Nanobody design against a Bacteroidota tautomerase

Target sequence: MPYIQLEVRNHYPIETKKALAKAIGKAYAEIMEADIRRITVTIRELGDGSIWRCSEDEPWPAAIMMCDIRSGRPESMREELSKALVLLCNTHLELAVNELNIEFTQHSGDEMYHQWLGRLSDDWKPGGN

Starting nanobody: QVQLVESGGGLVQAGGSLKVSCAASGRTDRLVIEAWFRQAPGKEREFVSGIIMKVVPVYADSVKGRFTISRDNTKNTVSLQMDSLKPEDTAVYYCAAVELPMGSTTSAEAYQYWGQGTQVTVSS

In silico complex, binder last:
């Protein structure tokens, strides 16, 4: 099941977070060819002083998104999704375009229990869930 | 190298509906946001709605539930259906687009390409 974990320093109204989660789900479903009902989004509001981007000088505040997905999607889909996610976080949360890093972790299908199949999954392929 | 042309503006009574459309031509494949802004007399341009990566609609709070943005990917046309119109919706509506937004996506300064605008007037 696709899992998107967003970690940010600020706190946001519930309606803002709900709108962002809806938008992320739509972007993922359309770009990654997935069923929107299988997409889970977390928004972890860490607070000031709890997330930093390091540098040779002073660290500065940043945000990170971890996308845990099934293996099989080509690089071009992941790149297109990343562009959408950066822009959605800018639009809904006012995160600067360079403030958000996006990481992908990919696993084989058999590291995922597929509830609708009642078994471990296969790797992703075009036309599959 | 991208041209945007708005159409569909006009005069409508309060409570009515109107659809404005934006036809894009030229090198449109790199556009990451296509948006509508509006400008009332004496005011700055304000964000109304946009489509991110040709897929995801977003709306300003003032128009949520009343306006619907849509995209025809075949014709490269972005349309804004405006329902339950109010006199305060009176403005010139501008189509805008960008390949590499710098700054806030809801700020006019982030956008590279602009149409000429189409007038929407909502009478009492």
């Amino acid at each position: 099941m696709p899992y998107i974990q967003l970690e940010v320093r600020n706190h946001y109204p519930i309606e803002t977070k709900k709108a962002l989660a809806k938008a992320i789900g739509k972007a993922y479903a359309e770009i990654m060819e997935a069923d929107i009902r299988r997409i889970t989004v977390t928004i972890r509001e860490l607070g000031d002083g709890s997330i930093w981007r390091c540098s040779e000088d002073e660290p500065w505040p940043a945000a990170i998104m971890m996308c845990d997905i099934r293996s099989g999607r080509p690089e071009s889909m992941r790149e297109e999704l990343s562009k959408a996610l950066v822009l959605l976080c800018n639009t809904h949360l006012e995160l600067a375009v360079n403030e958000l890093n996006i990481e992908f972790t990919q696993h084989s299908g058999d590291e995922m229990y597929h509830q609708w199949l009642g078994r471990l999954s296969d790797d992703w392929k075009p036309g599959g869930n | 190298q991208v041209q945007l042309v708005e159409s569909g503006g006009g005069l409508v009574q309060a409570g009515g509906s109107l659809k404005v459309s934006c036809a894009a031509s030229g090198r449109t494949d790199r556009l990451v946001i296509e948006a509508w802004f509006r400008q009332a007399p004496g005011k700055e341009r304000e964000f109304v709605s946009g489509i991110i990566m040709k897929v995801v609609p977003v709306y300003a709070d003032s128009v949520k539930g009343r306006f619907t943005i849509s995209r025809d990917n075949t014709k490269n046309t972005v349309s804004l259906q405006m329902d339950s119109l109010k006199p305060e919706d009176t403005a010139v509506y501008y189509c805008a687009a960008v390949e590499l937004p710098m700054g806030s996506t809801t700020s006019a300064e982030a956008y590279q390409y602009w149409g000429q605008g189409t007038q929407v007037t909502v009478s009492s």

The site is mostly helical, spanning target A23 to I31 and E80 to H92, with V97 in a loop. Numbering is sequential along each chain, without an antibody scheme. Nothing here was made or tested: structures and binding effects alike are predicted. Replacements are always in the binder, and each design builds on the best so far, the incumbent.

1. In CDR2, I52 rests on target L87 and L88, M53 on E80, K83, A84 and L87, and P57 on K26. What does I52->Y/M53->R/P57->S do to binding? Prediction: it weakens binding greatly. No reliable pose emerges. Added bulk, charge or loop flexibility could each be responsible.

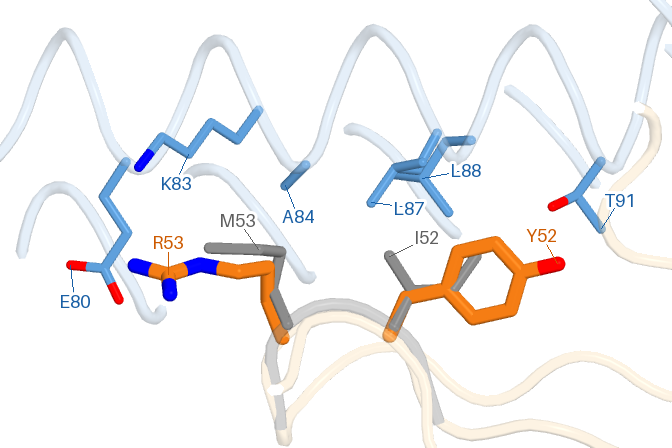
M53->R and I52->Y overlaid on the earlier pose near target E80, K83, A84, L87 and L88, with old side chains gray, new ones orange and target residues blue. In every panel, a dashed line is a polar contact in that particular model; the text counts only contacts that most of the models share.

2. M102 in CDR3 has no lasting target contact. How does M102->E compare with the incumbent? Prediction: it outperforms it and takes over. E102 finds no steady partner either, and binder P101 loosens against target L87, so contacts do not explain the gain.

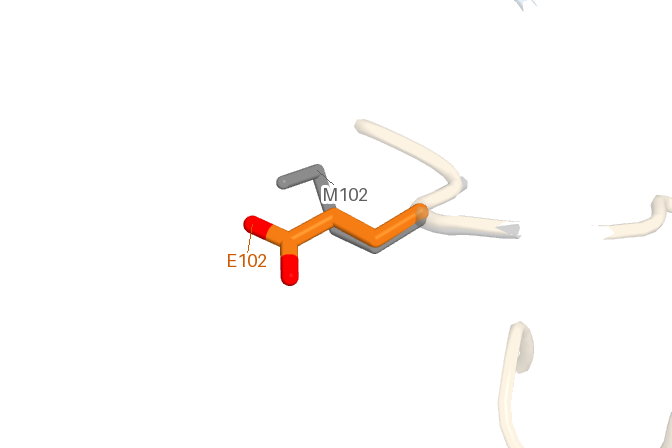
M102->E, with no target residue close enough to draw.

3. S107 in CDR3 also lacks a steady contact. Is S107->A favourable for binding? Prediction: it is about neutral, and the incumbent stays. Alanine likewise stays clear of the target, suggesting the hydroxyl matters little.

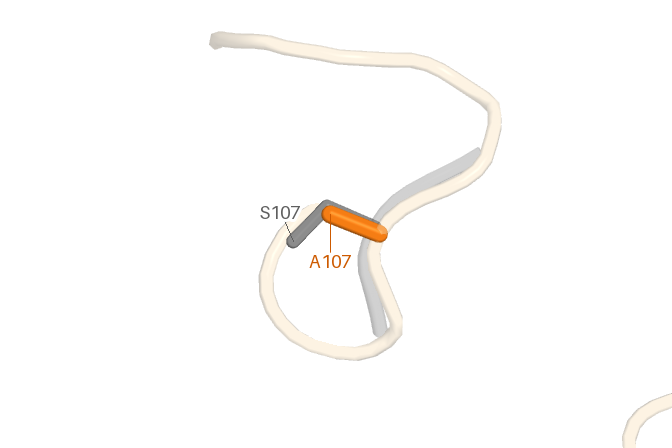
S107->A, with no target residue within drawing range.

4. I52 now touches target A84, L87 and L88, while V58 in CDR2 meets T91. Would I52->P/V58->A be a gain or a loss? Prediction: a large loss, with no dependable pose. Proline may distort the backbone, and alanine offers less packing surface.

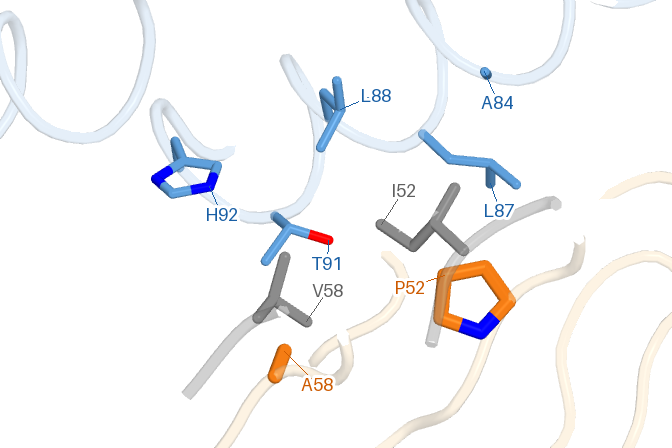
I52->P/V58->A beside target A84, L87, L88 and T91.

5. In CDR1, D29 has no steady contact and I33 leans on target L87; P101 in CDR3 only grazes L87 and V97. Is D29->S/I33->L/P101->V likely to hurt the interaction? Prediction: no, it helps, and this design becomes the incumbent. V101 packs against L87, while S29 and L33 hold no contact. Valine may cover that leucine better, though no replacement can be credited alone.

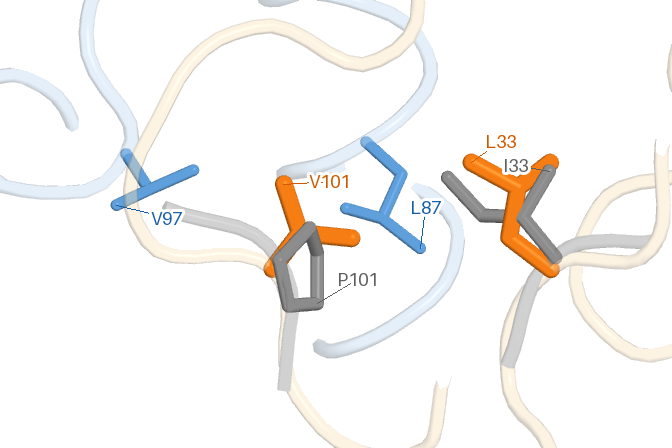
P101->V and I33->L near target L87 and V97.

6. V56 in CDR2 nestles against target A23, A27 and L88. What does V56->L do to binding? Prediction: it weakens binding sharply. Leucine trades A23 for K26, binder V55 loses target E30 and I31, and binder P57 loses K26. The longer side chain probably displaces the loop.

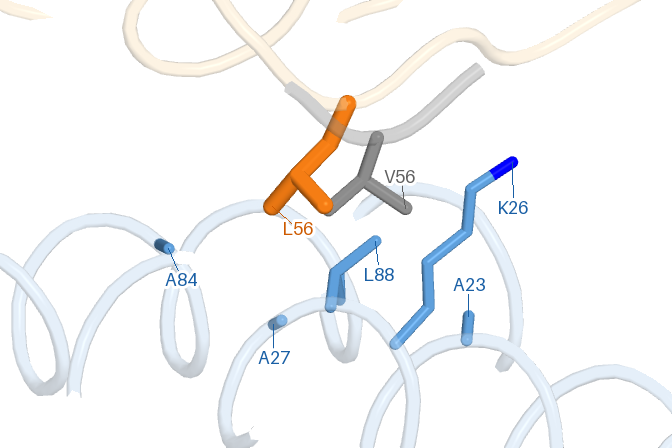
V56->L among target A23, K26, A27 and L88.

7. In CDR3, S104 brushes target N90, while T105 packs against L87 and N90 and hydrogen-bonds to N90 and T91. How does S104->E/T105->I compare with the incumbent? Prediction: it falls far short, with no trustworthy pose. Isoleucine lacks threonine's hydrogen-bonding hydroxyl, although the new charge may also contribute.

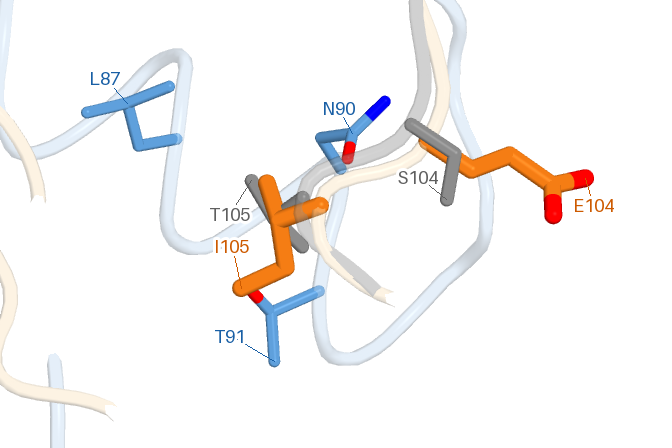
S104->E/T105->I beside target L87, N90 and T91.

8. V32 in CDR1 rests on target L87, and E102 just reaches V97. Is V32->N/E102->R favourable? Prediction: no, it is unfavourable. N32 only skims K83 and L87, and R102 remains marginal at V97. A polar amide probably suits leucine poorly, but the charge reversal could matter too.

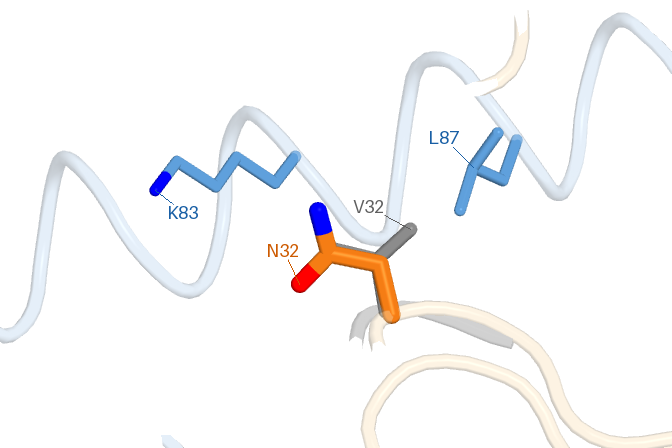
V32->N near target K83 and L87.

9. I52 covers target A84, L87 and L88, M53 lies along E80, K83 and A84, and T105 bonds to N90 and T91. Would I52->L/M53->E/T105->S be a gain or a loss? Prediction: a large loss. The pose becomes uncertain. Glutamate may repel target E80, while the other replacements alter side-chain shape at packed positions.

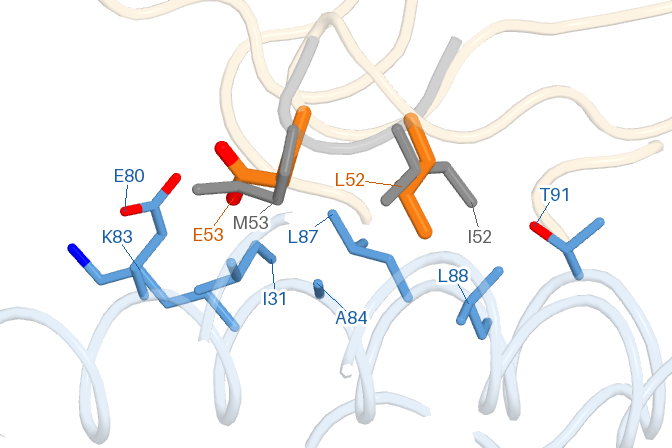
I52->L and M53->E near target E80, K83, A84, L87 and L88.

10. The backbone of G103 in CDR3 hydrogen-bonds to target N90, as does T105. Is G103->A/T105->Y likely to hurt the interaction? Prediction: yes, severely, leaving no credible pose. The loop may need glycine's backbone freedom, or lack room for tyrosine.

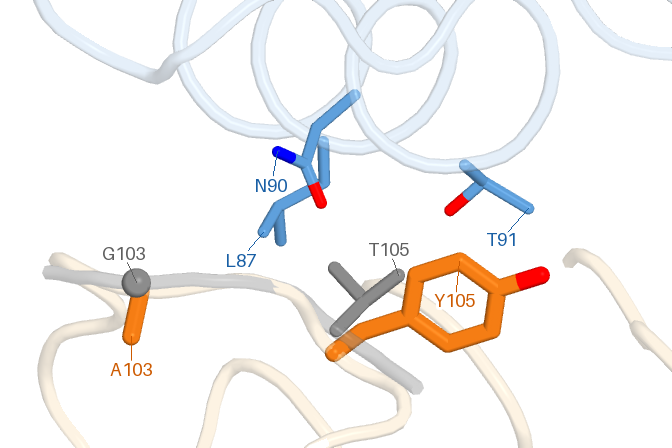
G103->A/T105->Y beside target L87, N90 and T91.

11. V56 sits against target A23, A27 and L88. What does V56->Q do to binding? Prediction: it weakens binding greatly. Glutamine keeps A23 and L88 but loses A27, and binder P57 parts from target K26. It seems too long and polar for this nonpolar recess.

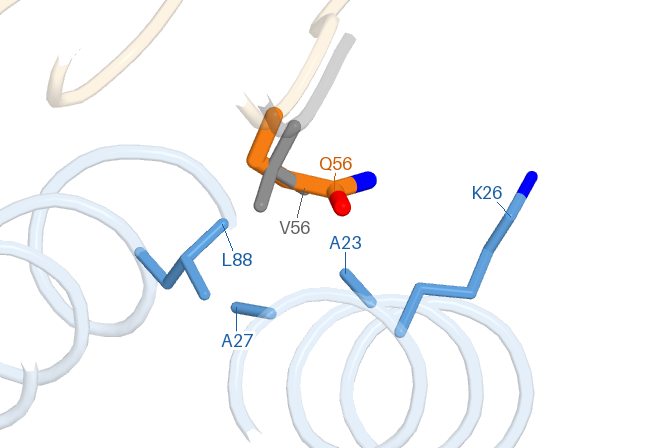
V56->Q among target A23, K26, A27 and L88.

12. V55 in CDR2 touches target E30 and I31, and T105 engages L87, N90 and T91. How does V55->I/T105->N compare with the incumbent? Prediction: it does far worse. No pose is reliable. Asparagine can hydrogen-bond but may not reproduce threonine's geometry, and isoleucine might crowd the helix.

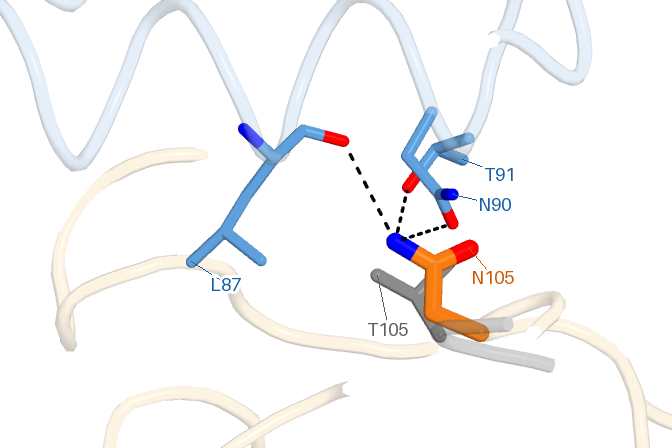
T105->N beside target L87, N90 and T91.

13. V56 contacts target A23, A27 and L88, while E102 grazes V97. Is V56->I/E102->R favourable? Prediction: no, it is strongly unfavourable. I56 retains only A27, and R102 still hardly meets V97. Even one extra carbon may be too much at 56, though its effect is not isolated from the arginine's.

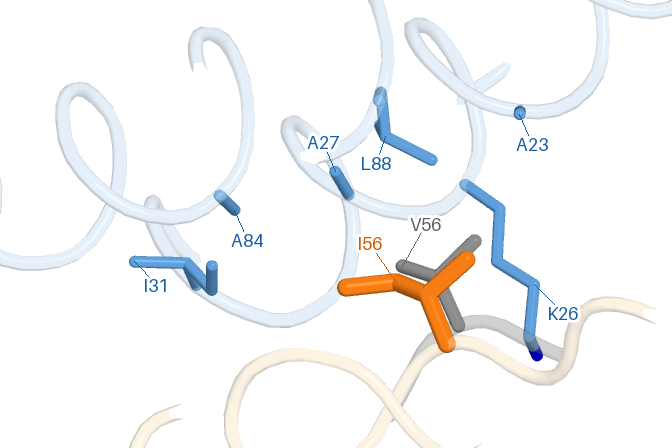
V56->I near target A23, K26, A27 and L88.

14. With valine lodged against target A23, A27 and L88, would V56->F be a gain or a loss? Prediction: a large loss, without a convincing pose. The ring probably overfills the recess, consistent with the other larger residues tried here.

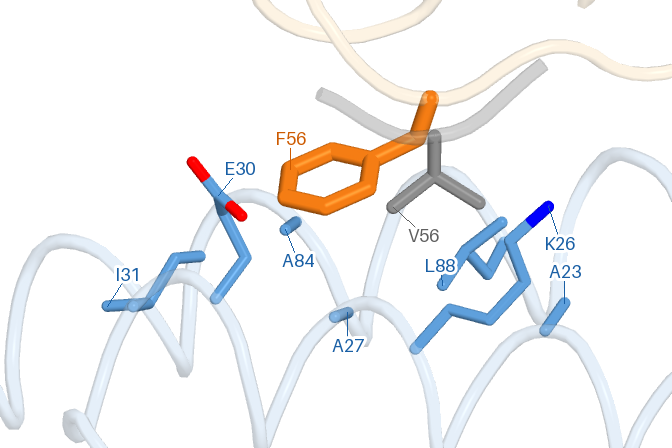
V56->F near target A23, A27, I31 and L88.

15. I52 lies on target A84, L87 and L88, and V58 on T91. Is I52->V/V58->I likely to hurt the interaction? Prediction: no, it helps, and this design becomes the incumbent. Both positions keep their partners, so contacts leave the gain unexplained. Less bulk at 52 and more at 58 may refine the fit.

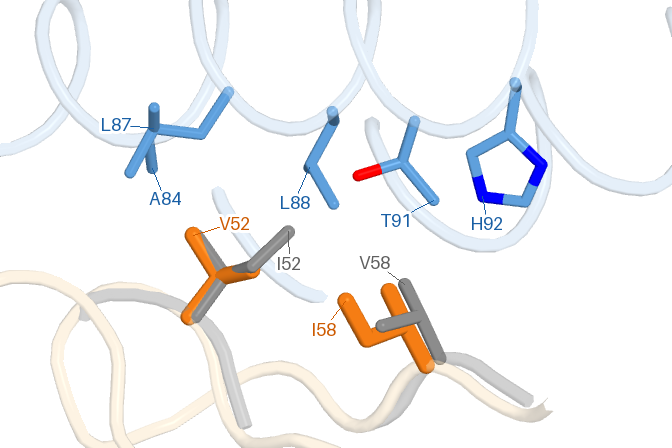
I52->V/V58->I beside target A84, L87, L88 and T91.

The best design carries D29->S/I33->L/I52->V/V58->I/P101->V/M102->E. It has a confidently modelled interface and is predicted to bind far better than the start.

Final nanobody: QVQLVESGGGLVQAGGSLKVSCAASGRTSRLVLEAWFRQAPGKEREFVSGIVMKVVPIYADSVKGRFTISRDNTKNTVSLQMDSLKPEDTAVYYCAAVELVEGSTTSAEAYQYWGQGTQVTVSS

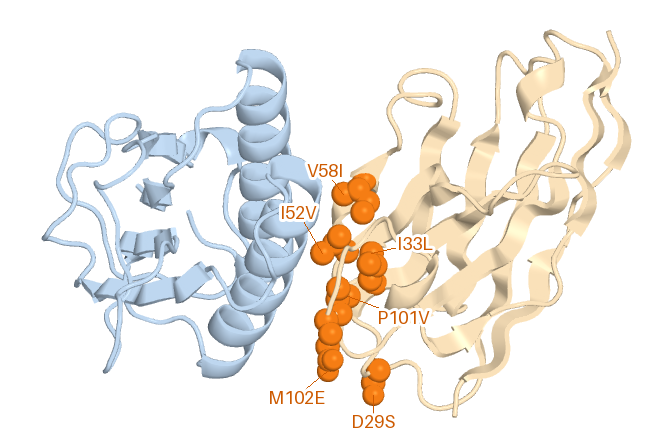
The final complex, with the target pale blue, the binder pale orange and changed side chains as orange spheres.

The predictions favour compact, nonpolar side chains against this target's helices. Binder valines at 32, 52 and 101 surround target L87, M53 lies along E80, K83 and A84, V55 meets E30 and I31, P57 meets K26, and I58 meets T91. The clearest preference is for valine at binder 56, against target A23, A27 and L88; longer, polar and aromatic replacements all fare far worse.

At the polar edge, the predictions favour binder G103 and T105, which hydrogen-bond to target N90 and T91. Every design replacing T105 loses heavily, though always with other changes present. Glutamate is preferred to methionine at binder 102 despite minimal contact. The computed results discourage adding bulk at 52 or 56, charge at 53 or polarity at 32, with only position 56 tested alone.